The target is a bacterial protein containing an Asn/Gln amidotransferase domain. Its site is mostly helical, with exposed phenylalanines among charged and polar side chains.

Target sequence: MLLQALQTEVTQALKSGDRVRVETLRFLLSAIRNSAIAKYGNKGQEAMTDEDVLEVIKKQVKTHRESIEAFASAGRQELANTEKAQLAILESYLPKQVSDEDIKKILEPVVASGEKNFGLLMGQAMKAVKGQADGGRVSAILKQMLQIPQG

Starting minibinder: GLTPEEQAAKNERQAERRYLKARKHAREVALKHESGEKSEDATTQANNRFAEAEEKYVEAFRKRIEAEQ

Computed backbone of the complex, before any changes:
Amino acid sequence: MLLQALQTEVTQALKSGDRVRVETLRFLLSAIRNSAIAKYGNKGQEAMTDEDVLEVIKKQVKTHRESIEAFASAGRQELANTEKAQLAILESYLPKQVSDEDIKKILEPVVASGEKNFGLLMGQAMKAVKGQADGGRVSAILKQMLQIPQG
Amino acid sequence: GLTPEEQAAKNERQAERRYLKARKHAREVALKHESGEKSEDATTQANNRFAEAEEKYVEAFRKRIEAEQ
Repeated sequence: MLLQALQTEVTQALKSGDRVRVETLRFLLSAIRNSAIAKYGNKGQEAMTDEDVLEVIKKQVKTHRESIEAFASAGRQELANTEKAQLAILESYLPKQVSDEDIKKILEPVVASGEKNFGLLMGQAMKAVKGQADGGRVSAILKQMLQIPQG
Repeated sequence: GLTPEEQAAKNERQAERRYLKARKHAREVALKHESGEKSEDATTQANNRFAEAEEKYVEAFRKRIEAEQ
């Protein structure tokens, strides 16, 4: 499970002296603990799913990106660079996003199926990409491949 | 008094200082936890304050940008 892997990585980062990773993961684990209490109360972290953990990571990624922009705008580039190192660690736990070209290759069999119902095609497309792209991006590419006007 | 733009810039500088102070405190608590002086709950509380300070800094930044428009 992702939560257990994150806990193990803190221990390994301590042993290797990777202080940036230790700080980043401890900060993340604190947020996960809070989310667990808010969502599940007494069940706590035992009830957290991998999807719950990814949601916390995504929130921290968004906040760190905004802090980087704020520091850079204020001329605090060294602080922005420090935040970027932490952001990169957080992003390494998110599903990787593939290129539009790779998505088109994945969706070619879906488009070639002959199915005309866009809702059914979209369901098939989302299954085919296996979380490597969000639904909005998949929808846009699928419409492009089917030559449907984009609204 | 300060203009809305000047007030927003002041608020952002204050939020930045609080964010950096909370970050430093969270680091100090983490080191004390490693030495056995502080509990894991203390680290979580320090990290919660750090997270709240970051969100306030980001909000203050957005308000400064809005005031400049």

The binder meets this site with two helices. All structures and binding changes here come from a computational assessment of predicted interfaces, and none is measured. Each step makes replacements in the reference, the best binder so far.

## Step 1: Glu54Phe, Phe61Tyr

In helix 2, Glu54 hydrogen-bonds to target His64 and Ser67, and Phe61 lies against target Glu69, Ala70 and Ser73. The pair is predicted to impair binding greatly. No reliable complex emerges, perhaps because phenylalanine cannot keep those hydrogen bonds.

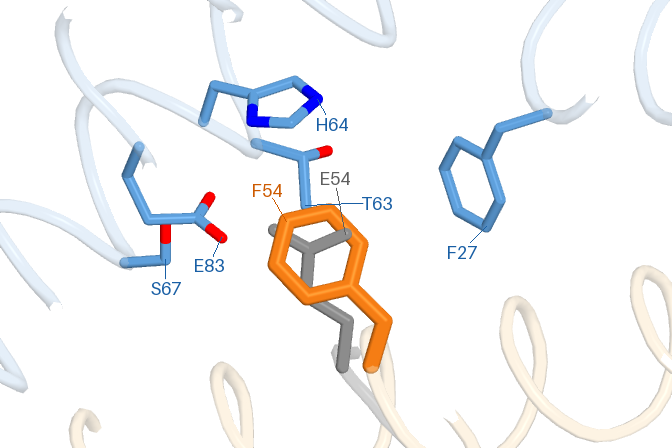
Glu54Phe, with the old side chain gray, the new one orange, and target residues including His64 and Ser67 blue. Here and below, any dashes link polar atoms that lie close in one sampled model; the text goes by what most predictions agree on, which may be fewer bonds.

## Step 2: Tyr19Phe, Arg27Lys, Glu40Gly, Glu54Arg

Tyr19, Arg27, Glu40 and Glu54 make polar contacts with target Glu83, Glu23, Arg33 and His64, respectively. The variant is inferior by the score. Lys27 keeps its salt bridge and Arg54 gains one to target Glu83, but the other three polar links disappear, which may outweigh the gain.

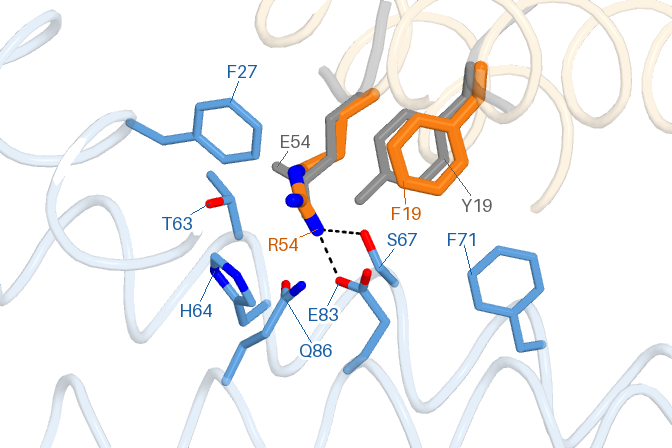
Glu54Arg and Tyr19Phe with target His64, Ser67, Phe71 and Glu83.

## Step 3: Glu34Met, Thr43Gln, Asn47Ile, Glu55Gln

Glu34 pairs with target Arg19 and Arg26, and Glu55 with target Lys59. Asn47 hydrogen-bonds to target Ser30, which Thr43 grazes. The calculation strongly disfavors this set. Its placement is uncertain, plausibly because several polar anchors go at once.

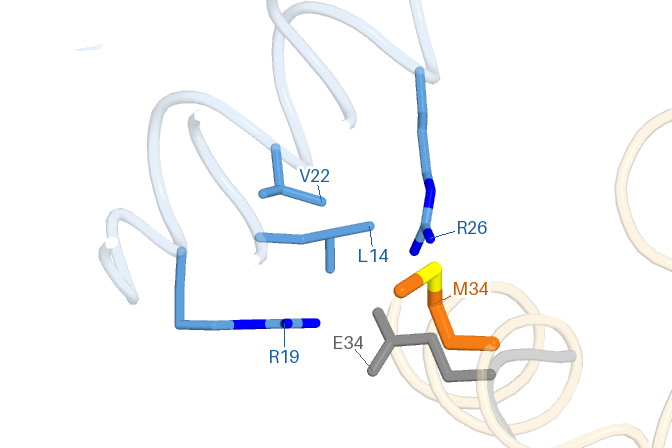
Glu34Met overlaid on the reference pose, with target Arg19 and Arg26.

## Step 4: Glu16Thr, Asn47Met

Glu16, in helix 1, forms a salt bridge with target Arg76, while Asn47 sits against target Phe27 and Ser30. The predicted effect is strongly negative. The binder finds no dependable position, possibly for want of the acid and the hydrogen-bonding amide.

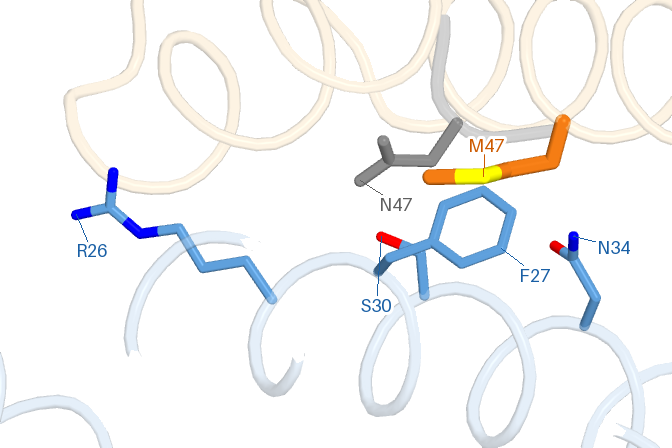
Asn47Met with target Phe27 and Ser30.

## Step 5: Glu16Trp, Thr44Trp

Glu16 touches target Phe71 and Arg76, and Thr44 hydrogen-bonds to target Arg33. The pair is computed to be highly unfavorable. Trp16 reaches target Leu79 and Trp44 bonds to target Asn34, but the Arg76 salt bridge goes and binder Leu20 loses its packing. The bulky rings may displace their neighbors.

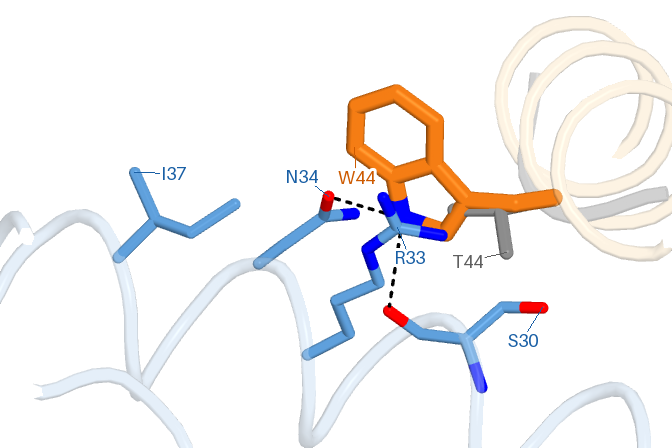
Thr44Trp with target Ser30, Arg33 and Asn34.

## Step 6: Glu16Gln, Glu54Ser

Glu16 pairs with target Arg76, and Glu54 bonds to target His64 and Ser67. This variant is far inferior by the score and has no well-defined binding mode. Polarity alone may not substitute for the charge or reach of these glutamates.

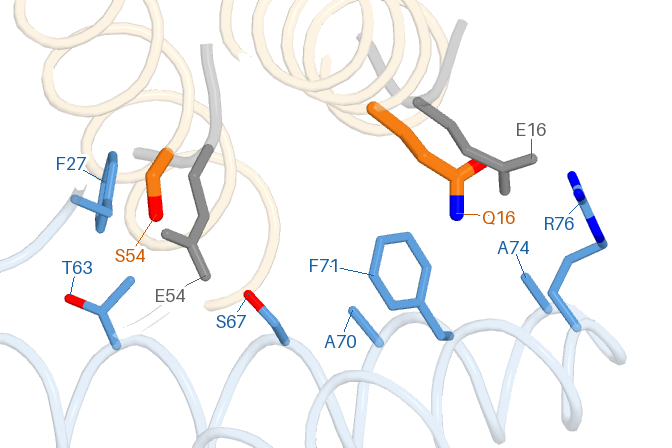
Glu54Ser and Glu16Gln with target Ser67, Phe71 and Arg76.

## Step 7: Glu16Tyr, Glu34Tyr

Both helix 1 glutamates face target arginines: Glu16 meets Arg76, and Glu34 meets Arg19 and Arg26. The replacements are predicted to impair binding severely. The complex is unresolved, possibly because neutral rings cannot form those salt bridges.

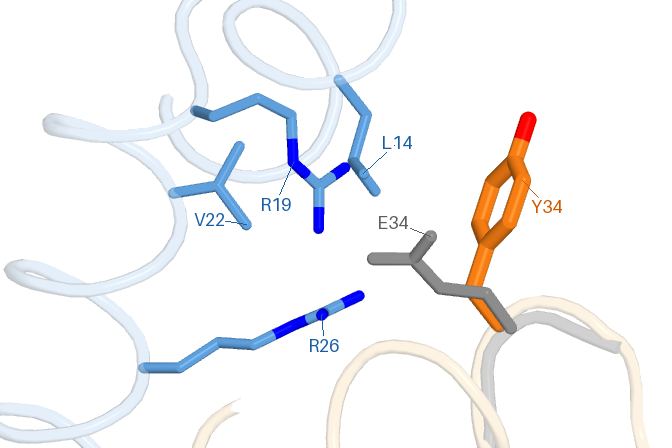
Glu34Tyr overlaid on the reference pose, with target Arg19 and Arg26.

## Step 8: Leu20Tyr, Leu31Trp, Asn47Ala, Phe61Lys

Leu20 rests on target Phe71 and Leu79, Leu31 brushes target Arg19, Asn47 bonds to target Ser30, and Phe61 covers target Ala70. The set is heavily disfavored by the calculation. Without a trustworthy pose the cause is unclear, though lysine seems ill suited to covering alanine.

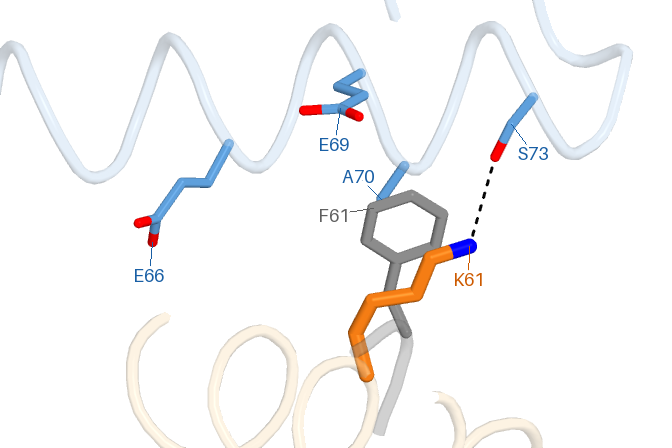
Phe61Lys with target Glu69, Ala70 and Ser73.

## Step 9: Glu16Ala, Phe61Met

Glu16 bridges to target Arg76, and Phe61 contacts target Glu69, Ala70 and Ser73. The predicted effect is negative. Met61 settles against target Ala70, Phe71 and Ala74, but Ala16 hardly reaches the arginine. The lost salt bridge, along with looser packing at binder Glu54, may be responsible.

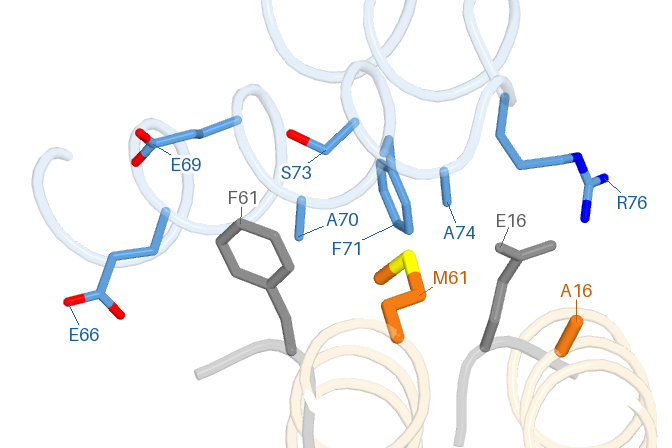
Phe61Met and Glu16Ala with target Ala70, Phe71, Ala74 and Arg76.

## Step 10: Ala51Leu, Phe61Ile

In helix 2, Ala51 touches target Phe27, and Phe61 lies over target Glu69, Ala70 and Ser73. The pair is predicted to improve binding, and both replacements enter the reference. Leu51 has no persistent contact, whereas Ile61 fits against target Ala70, Phe71 and Ala74, and binder Val58 joins that patch.

This nonpolar packing probably helps, although neither replacement is tested alone. Met61 reaches the same residues in step 9, but that variant lacks Glu16.

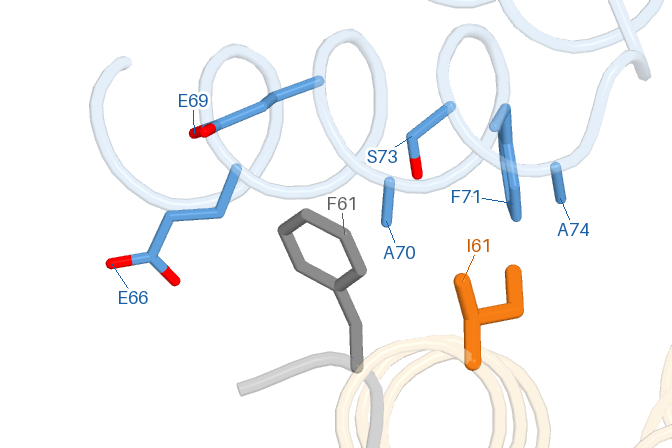
Phe61Ile with target Ala70, Phe71 and Ala74.

## Step 11: Ala30Gln, Asp41Gln, Val58Leu, Arg64Trp

Ala30 and Arg64 skim target Arg26 and Ala74, respectively. Asp41 pairs with target Arg33, and Val58 nestles among target Ser67, Ala70 and Phe71. The result is far inferior by the score. Gln30 and Trp64 gain contact, but Gln41 disengages, Leu58 misses target Ala70, and binder Glu54 loses its bond to target Ser67. Leucine may fit this spot poorly.

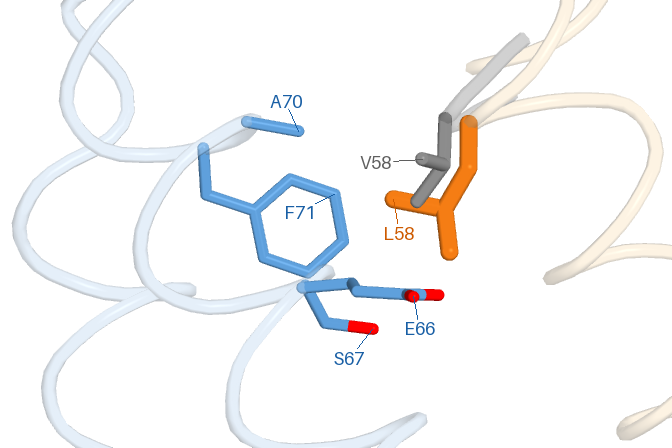
Val58Leu with target Ser67, Ala70 and Phe71.

## Step 12: Arg23Gln, Ala30Leu, Asp41Glu, Thr43Leu

Arg23 and Ala30 only graze target Leu79 and Arg26, respectively, Thr43 has no stable partner, and Asp41 bridges to target Arg33. The set is computed to be favorable, and all four replacements carry forward. Leu30 lies against target Val22, Glu23 and Arg26, and Leu43 also meets that arginine, while Gln23 and Glu41 make little or no contact. The leucines likely help by covering the carbon-rich stems of the charged side chains.

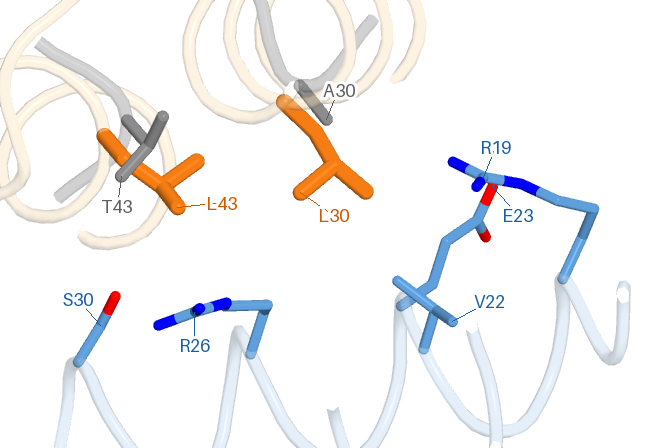
Ala30Leu and Thr43Leu with target Val22, Glu23 and Arg26.

## Step 13: Thr44Asn, Phe50Lys, Leu51Ala, Tyr57Phe

Thr44 contacts target Ser30 and Arg33, Phe50 meets target Phe27, and Leu51 brushes target Thr63. Tyr57 touches target Phe71 and bonds to target Arg76. The score is essentially unchanged, so the reference stays. Asn44 bonds to target Ser30 and Lys50 pairs with target Glu23, perhaps offsetting the lost tyrosine hydrogen bond and the lost packing of binder Tyr19.

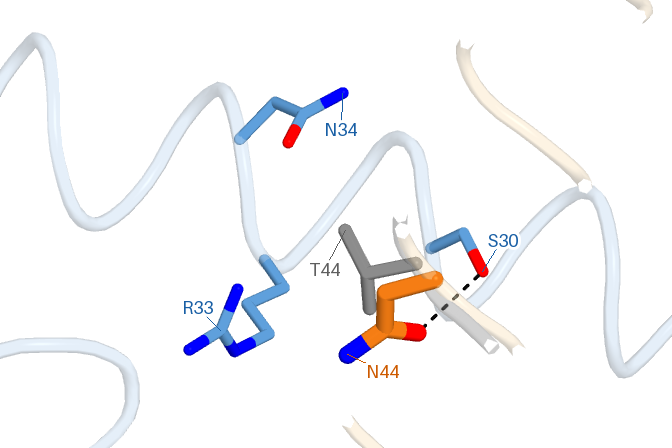
Thr44Asn with target Ser30, Arg33 and Asn34.

## Step 14: Ala26Tyr, Leu31Ala, Glu34Asp, Tyr57Glu

Binder Ala26 and Leu31 make little or no contact, Glu34 pairs with target Arg19, and Tyr57 engages target Phe71 and Arg76. The predicted effect is sharply negative. No credible pose remains, which could reflect the shorter acid at 34 or the missing ring at 57.

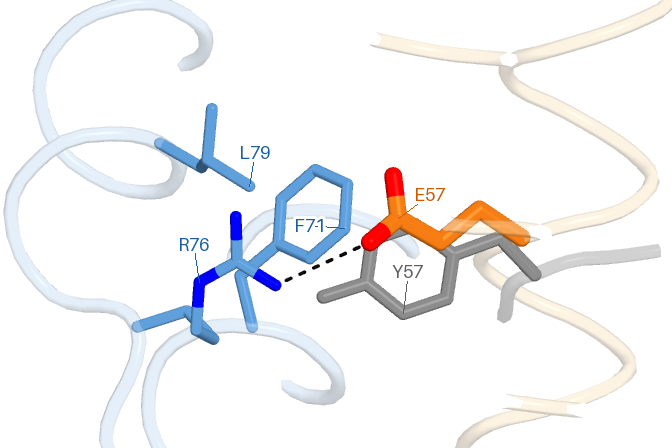
Tyr57Glu with target Phe71, Arg76 and Leu79.

## Step 15: His33Phe, Glu41Asp, Phe50His, Glu59Lys

His33 and Glu41 lightly touch target Arg26 and Arg33, respectively, Phe50 rests on target Phe27, and Glu59 lacks a lasting partner. The predicted effect is about neutral, and the reference stands. Phe33 leans on target Arg26 and Asp41 bridges to target Arg33, but His50 largely loses the ring contact and binder Leu30 leaves target Val22. Gains and losses may cancel.

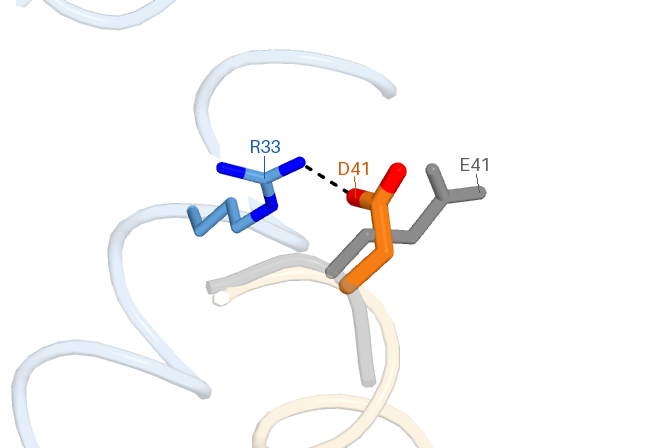
Glu41Asp with target Arg33.

## Step 16: Tyr19Gln, Ile61Lys

Tyr19 covers target Phe71 and Leu79, and Ile61 covers target Ala70, Phe71 and Ala74. The pair is strongly disfavored by the calculation. The binder cannot be placed reliably, probably because polar side chains suit this hydrophobic patch poorly.

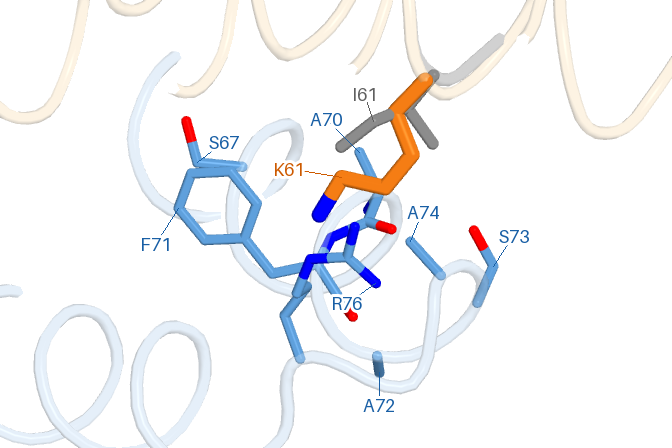
Ile61Lys overlaid on the reference pose, with target Ala70, Phe71 and Ala74.

## What the predictions favor

The best design comes from step 12 and is far superior to the start by the score. It carries Arg23Gln, Ala30Leu, Asp41Glu, Thr43Leu, Ala51Leu and Phe61Ile.

Final sequence: GLTPEEQAAKNERQAERRYLKAQKHAREVLLKHESGEKSEEALTQANNRFLEAEEKYVEAIRKRIEAEQ

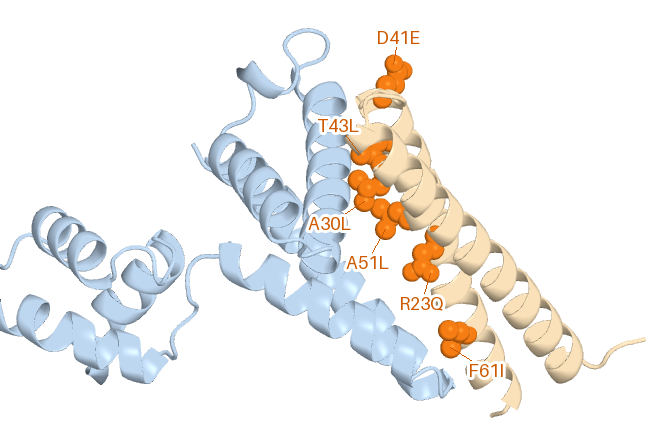
The final complex, with the target pale blue, the binder pale orange, and side chains that differ from the start as orange spheres.

The predictions favor nonpolar cover at two places. Binder Tyr19, Tyr57, Val58 and Ile61 surround target Phe71 with aromatic and compact branched side chains, while binder Leu30 and Leu43 flank target Arg26. Between them, binder Asn47 and Phe50 meet target Phe27, and binder Asn47, Asn48 and Glu54 hydrogen-bond to target Ser30, Asn34 and Ser67, respectively. Complementary charges complete the interface: binder Glu12 and Glu16 with target Arg76, Arg27 with target Glu23, and Glu34 with target Arg19.

Because replacements always come in groups, lessons about single positions remain inferences. Every variant that replaces binder Glu16, Glu34, Asn47 or Glu54, or puts lysine at 61, is disfavored, as is every one that adds tryptophan. Binder positions 41, 50 and 51 appear more tolerant. Overall, the calculation favors keeping the polar anchors and filling loosely contacted spots with medium-sized aliphatic side chains.